The target was a viral DUF7352 domain-containing protein.

Target sequence: MKTIHRFPLRFIGDTELDLPKSAQVLSLTLHPNGQSMLYCVVDEGDTNKRKVTVRGIMTGEGFELEELGRVPFFLGTLNSLDGFVSHFFITEDTKFHIKRIDHV

Starting minibinder sequence: SVKEKVSIFGSELLKLAEEGMGNLEELEELEKEVDKAAEKVFNEPDPDAKGLYVLYIFIYMIKRFKRAIEEGDKEEWEELLEKFKKFLEKLANQ

Here is the predicted structure of the unmutated complex.
Amino acid sequence: MKTIHRFPLRFIGDTELDLPKSAQVLSLTLHPNGQSMLYCVVDEGDTNKRKVTVRGIMTGEGFELEELGRVPFFLGTLNSLDGFVSHFFITEDTKFHIKRIDHV
Amino acid sequence: SVKEKVSIFGSELLKLAEEGMGNLEELEELEKEVDKAAEKVFNEPDPDAKGLYVLYIFIYMIKRFKRAIEEGDKEEWEELLEKFKKFLEKLANQ
Repeated sequence: MKTIHRFPLRFIGDTELDLPKSAQVLSLTLHPNGQSMLYCVVDEGDTNKRKVTVRGIMTGEGFELEELGRVPFFLGTLNSLDGFVSHFFITEDTKFHIKRIDHV
Repeated sequence: SVKEKVSIFGSELLKLAEEGMGNLEELEELEKEVDKAAEKVFNEPDPDAKGLYVLYIFIYMIKRFKRAIEEGDKEEWEELLEKFKKFLEKLANQ
């Protein structure tokens, strides 16, 4: 049986998450409380975890492309009410590739 | 409190930025302090999300100020300073 979990993210910089291996990316959104949230579809009772690093990079911030890993996984872009914009990527370069729900 | 740290960090960053483009080392140290505070708040059981957001904007502004110094981009510096002042004005009206 499937369920949906949410994982708070740093708006800028790295967030390390312990995701169920079954996790599939559903959406990225700004919660009404101001936190950036990653929503995933997961199998209920999945005890197998993997570490995933999510990086928020703001418009105009410099970075090196190789910091995003071999094949960058773009999660989405969040706009704040103050006009600040962050773009989110998974930065791991592992055998375990997280997938979007709409691509599997 | 996050509110107190926001006030202190905001004032320190504004002071450094208004002094001109000569404060790269001071900006680097301030960035470390703000990031440390943001990490602590993020890991709290019920973090103050509004305060946390402001700390992230300070980190962003510091990174942009540092890039402008490294590139010698005075025009960008002045634009960033104006943007930062407008942000601080919005915070003061809340």

All structures and effects on binding described here were predicted by computation, and none was measured in a laboratory.

The first mutant carried Y60G, and its predicted binding was greatly enhanced. In the binder's third helix, Tyr60 had lain against target Met58 and Phe84 and hydrogen-bonded to the backbone of Thr59. Glycine only grazed target Ile12 and Met58, but its neighbors gained contacts: binder Ile57 reached target Phe11, and binder Met61 reached target Phe84. The tyrosine had probably kept the helix from settling against this hydrophobic surface. This mutant became the reference, the design against which further mutations were made and judged.

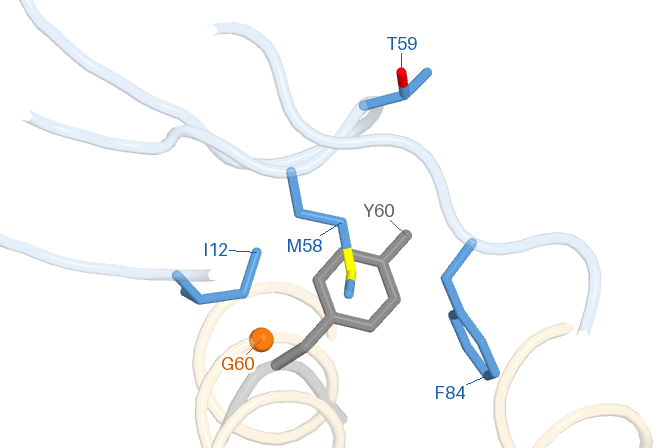
Y60G is shown with target Ile12, Met58, Thr59 and Phe84, with the old side chain in gray, the new in orange and the target's residues in blue. These views use one predicted model apiece and draw its polar contacts as dashes; the text goes by what most predictions agree on, which may be fewer bonds.

For A49Y, K50A and K83P together, the prediction was weaker binding. Binder Tyr49 made fuller contact with target Asn33 and Gln35 than alanine had, and Ala50 kept a backbone hydrogen bond to Asn33. In the fourth helix, however, Pro83 lost the lysine's contact with target Phe84 and its hydrogen bond to the backbone of Gly83. Proline also tends to disrupt helices, which made it a plausible but unproven cause.

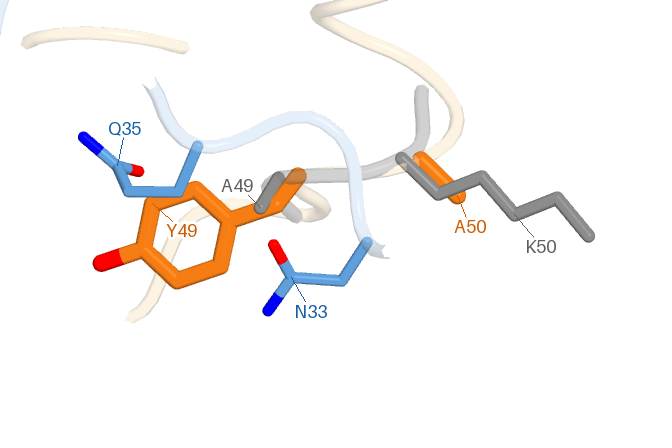
A49Y and K50A are shown with target Asn33 and Gln35.

Applied to the reference, Y53H, Y56E and K63M yielded about the same predicted binding. Binder His53 gave up the tyrosine's hydrogen bonds to target Ser80 and Asp82 and bonded to the backbone of Gly34 instead. Binder Glu56 still lay along target Arg10, Phe11 and Ile12, adding a salt bridge to Arg10 and a hydrogen bond to the Phe11 backbone. Binder Met63 touched target Glu61 as lysine had. Gains and losses may have canceled, and the reference stood.

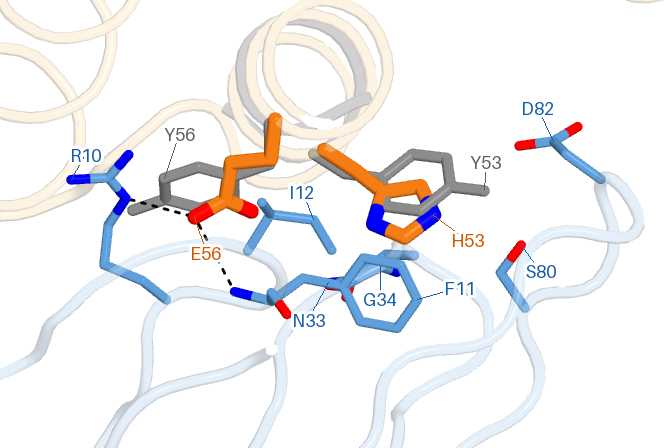
Y53H and Y56E are shown with target Arg10, Phe11, Ile12, Gly34, Ser80 and Asp82.

The next mutant combined S1N, Y56F and R67H, which enhanced predicted binding. Binder residue 1 stayed clear of the target, and Phe56 kept the tyrosine's contacts with target Arg10, Phe11 and Ile12 without its hydroxyl. Binder His67 touched target Glu61 and Gly62, whereas arginine had touched only Gly62. Nearby, binder Lys63 gained target Ile12 and binder Arg64 gained Glu61. A closer fit along the third helix was a reasonable explanation, although no single mutation could be credited. All three were carried forward in the new reference.

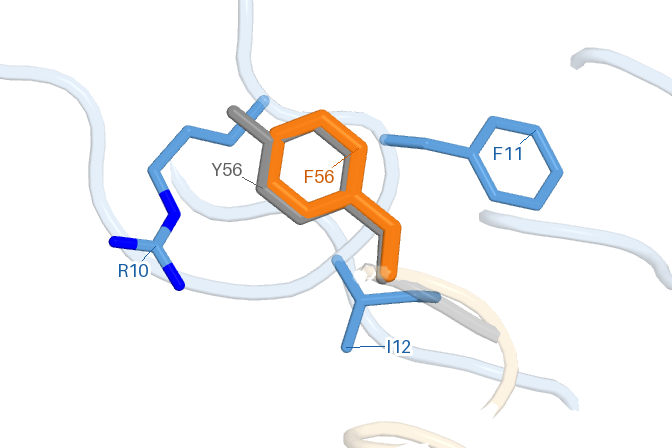
Y56F is shown with target Arg10, Phe11 and Ile12.

With F58H, M61L and F87Y, the computed verdict was no real difference. Binder position 58 made no lasting contact with the target as either residue. Binder Leu61 rested on target Phe84 as methionine had, and Tyr87 preserved the ring's contacts with target Asp82 and Phe84. The interface mutations were thus conservative in both chemistry and contacts.

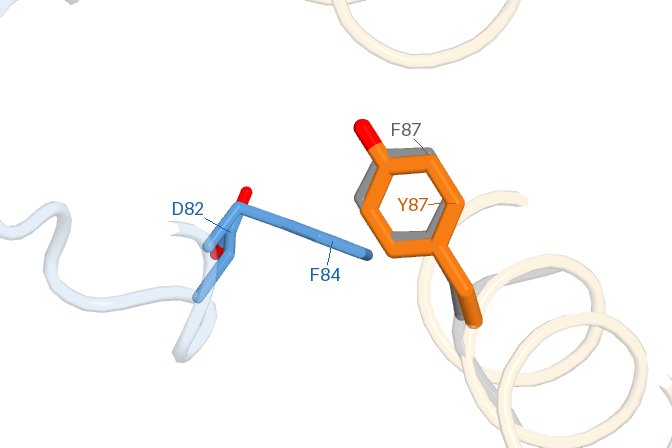
F87Y is shown with target Asp82 and Phe84.

E39D, in the binder's second helix, yielded a design predicted to be equivalent to the reference. The shorter aspartate kept the salt bridge to target Arg10, while binder Asp35 lost its own bridge to that arginine. Arg10 apparently did not need both acidic partners at once.

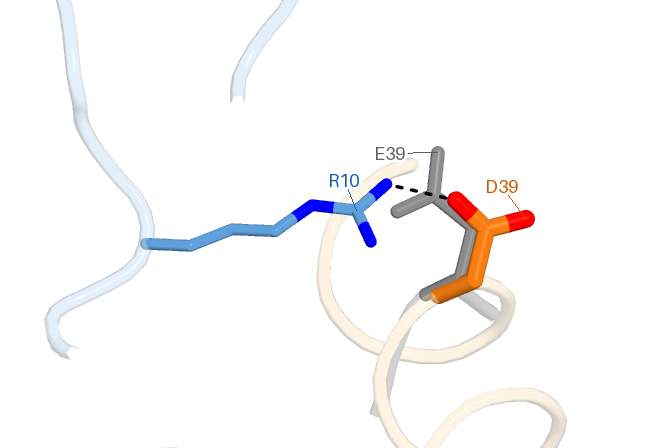
E39D is shown with target Arg10.

S11A, M61L and F84L were examined together, and predicted binding was essentially unaffected. Binder positions 11 and 84 did not engage the target before or after mutation. Binder Leu61 again stood in for methionine against target Phe84, suggesting that either hydrophobic side chain could serve there.

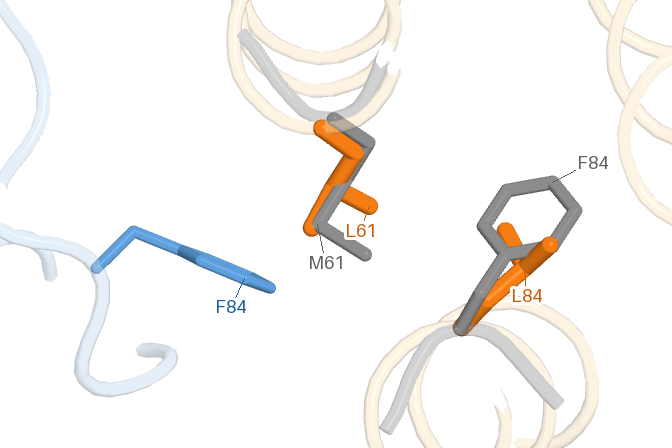
M61L and F84L in the binder are shown with the target's Phe84.

For F58H alone, the prediction was again no appreciable change. Neither side chain made lasting contact with the target. Elsewhere, binder Tyr53 gained a contact with target Phe11 and binder Phe87 lost one with Asp82, so individual contacts could come and go with little overall effect.

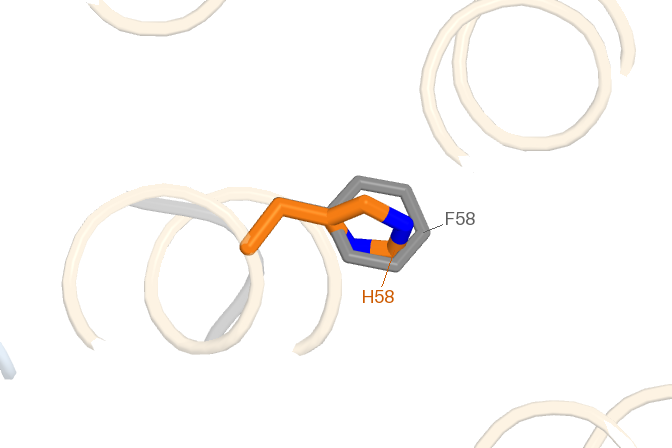
F58H is shown, with no target residue near enough to be drawn.

F56Y, G60Y and H67R, which restored the starting residues at those positions, yielded far looser predicted binding. Binder Tyr60 contacted target Ile12, Met58 and Phe84, but residue 56 lost Ile12 and Ile57 lost Phe11. Binder Arg64 lost both its contact with target Glu61 and its hydrogen bond to the Thr59 backbone. A new hydrogen bond from binder Arg67 to the backbone of target Gly60 and a salt bridge from binder Lys63 to Glu61 did not compensate. The result was consistent with crowding at binder position 60, though the other reversions may have contributed.

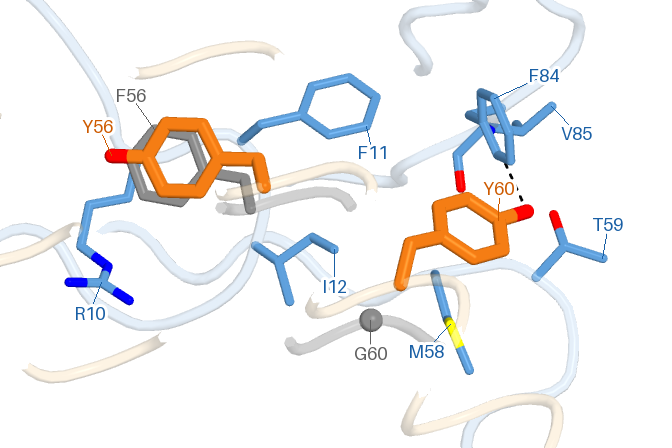
F56Y and G60Y are shown with target Arg10, Phe11, Ile12, Met58, Thr59 and Phe84.

G60I was examined on its own, and it diminished predicted binding. The isoleucine touched target Phe11, Ile12, Met58 and Phe84, a seemingly good hydrophobic match. Yet binder Ile57 lost Phe11, Lys63 exchanged Ile12 for Met58 and a salt bridge to Glu61, and Arg64 lost its hydrogen bond to the Thr59 backbone. Because this mutation stood alone, the penalty belonged to position 60, where even a nonaromatic side chain seemed to displace its neighbors.

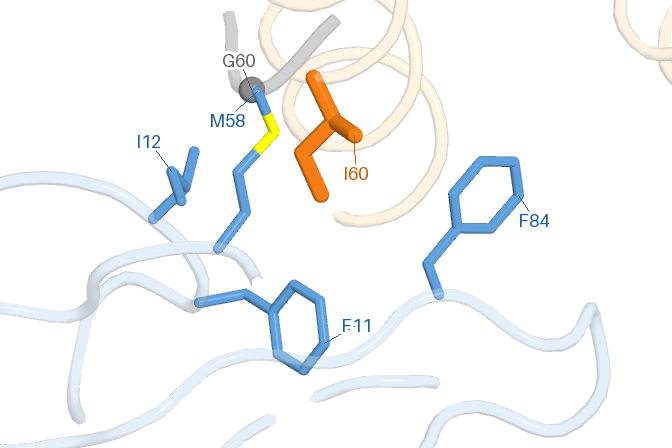
G60I is shown with target Phe11, Ile12, Met58 and Phe84.

For L52V, R64Y and F87L, the computed verdict was much weaker binding. Binder position 52 remained out of contact. Binder Tyr64 kept the arginine's contacts with target Met58 and Gly60 and the hydrogen bond to the Thr59 backbone, but lost Glu61, an acidic residue better suited to a positive neighbor. Binder Leu87 retained target Phe84 but not Asp82. Binder Phe56 and Lys63 also lost target Ile12, and His67 lost Glu61. The fit had apparently loosened in several places, and the cause could not be assigned to one mutation.

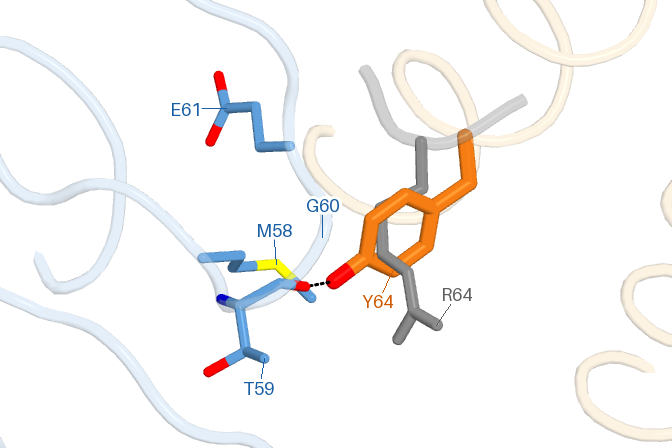
R64Y is shown with target Met58, Thr59, Gly60 and Glu61.

F87Y, applied alone, yielded predicted binding comparable to that of the reference. The tyrosine lay against target Asp82 and Phe84 just as phenylalanine had. Its hydroxyl formed no hydrogen bond to the target and appeared to be merely tolerated.

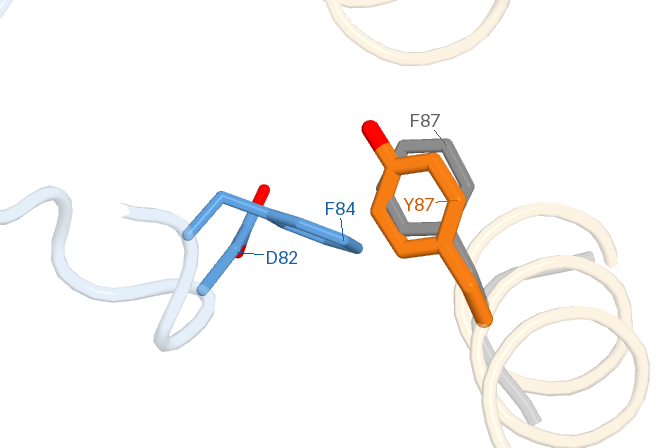
F87Y is shown with target Asp82 and Phe84.

The next mutant carried E29K, which left predicted binding about the same. Although it reversed a charge on the binder's second helix, neither side chain engaged the target, and no contacts shifted elsewhere.

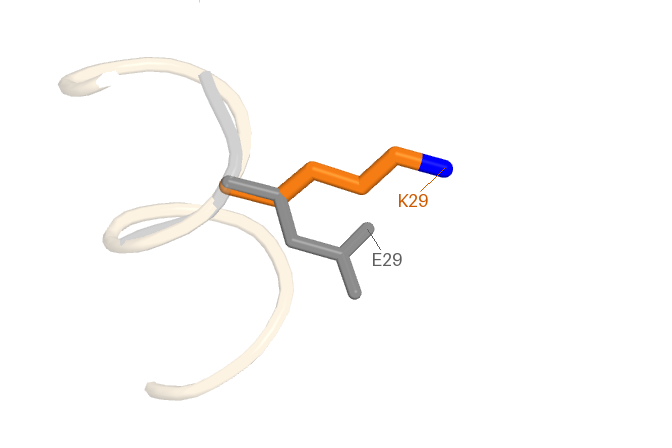
E29K is shown, with no target residue close enough to appear.

With G60F, R64P and F87Y, the prediction was far weaker binding. Binder Phe60 put bulk back against target Ile12, Met58 and Phe84. Binder Pro64 lost all of the arginine's contacts with target residues 58 to 61 and may have distorted the helix, since His67 also came away from target Glu61 and Gly62. Binder Tyr87 touched only target Phe84. As F87Y had been neutral alone, the other two mutations were the likelier causes.

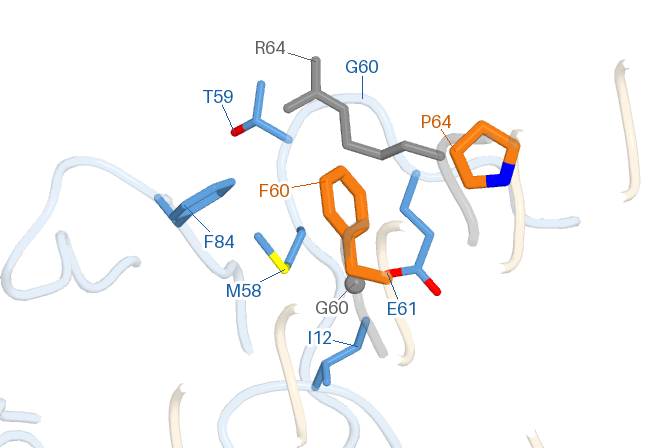
G60F and R64P are shown with target Ile12, Met58, Thr59, Gly60, Glu61 and Phe84.

E39F, I59M and F87V together yielded looser predicted binding. Binder Phe39 still touched target Arg10 but, being uncharged, could not form the salt bridge. Binder Met59 made fuller contact with target Ile12 than isoleucine had, while the small Val87 kept target Phe84 and lost Asp82. Loss of the charge pair or of the aromatic ring could have accounted for the decline, but neither was tested separately.

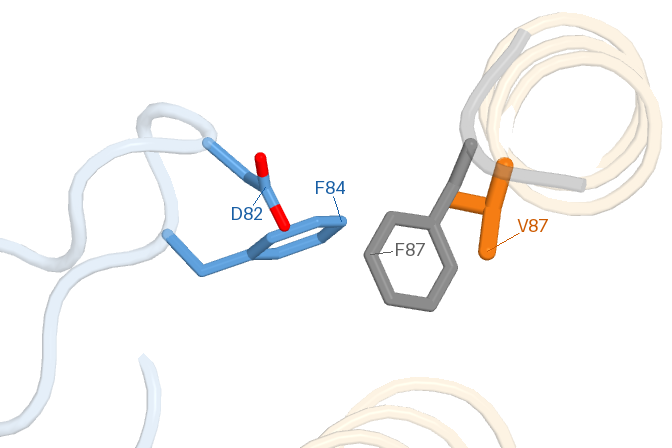
F87V is shown with target Asp82 and Phe84.

Y53N was examined singly, and predicted binding was largely unaffected. The asparagine lost the tyrosine's hydrogen bonds to target Ser80 and Asp82 and, like histidine earlier, bonded to the backbone of Gly34. Binder Lys90 lost its salt bridge to Asp82, while Ile57 gained a contact there. The polar interactions around target Asp82 therefore seemed replaceable.

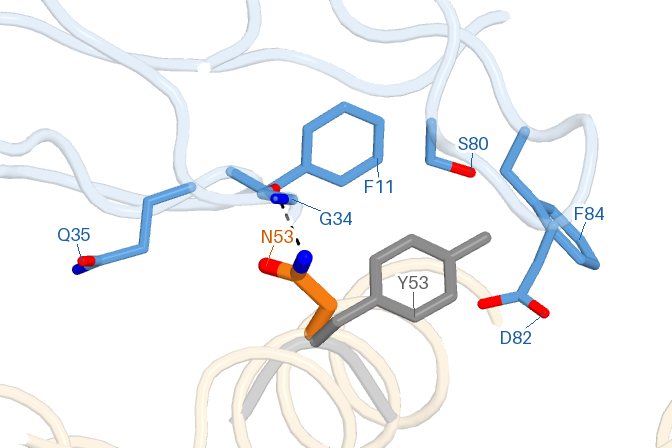
Y53N is shown with target Gly34, Ser80, Asp82 and Phe84.

The best design overall was the fourth mutant, which differed from the start by S1N, Y56F, Y60G and R67H. It was predicted to bind far better than the starting design, and its interface was modelled with confidence.

Final sequence: NVKEKVSIFGSELLKLAEEGMGNLEELEELEKEVDKAAEKVFNEPDPDAKGLYVLFIFIGMIKRFKHAIEEGDKEEWEELLEKFKKFLEKLANQ

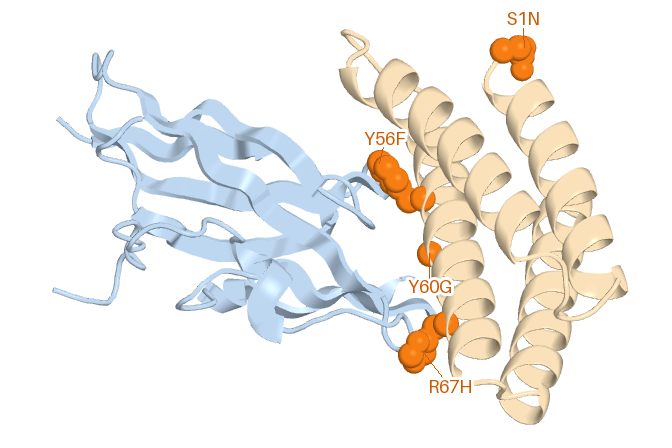
The final complex is shown with the target in pale blue, the binder in pale orange and the side chains that differ from the start as orange spheres.

Taken together, the predictions favored a third helix lying close against target Phe11, Ile12, Met58 and Phe84. The clearest preference was for glycine at binder position 60: every mutant that put tyrosine, isoleucine or phenylalanine there fared worse, although small residues such as alanine were not tried. Around it, the favored design placed hydrophobic side chains at Phe56, Ile57 and Met61, with leucine also accepted at 61. Binder Lys63, Arg64 and His67 met the target loop around Glu61, and both mutants that replaced Arg64 were predicted to bind much more weakly, though each carried other mutations.

On the flanks, the predictions favored an acidic residue at binder position 39, facing target Arg10 alongside Asp35, and an aromatic ring at 87 against target Phe84. Binder Phe42, which covered target Pro8, Leu9, Arg10 and Thr15, was never varied, while position 53 accepted smaller polar residues. The main thing to avoid was bulk at position 60, even when it added contacts of its own. On less direct evidence, the predictions also disfavored proline in the contacting helices, loss of the charge at 39 and smaller aliphatic residues at 87.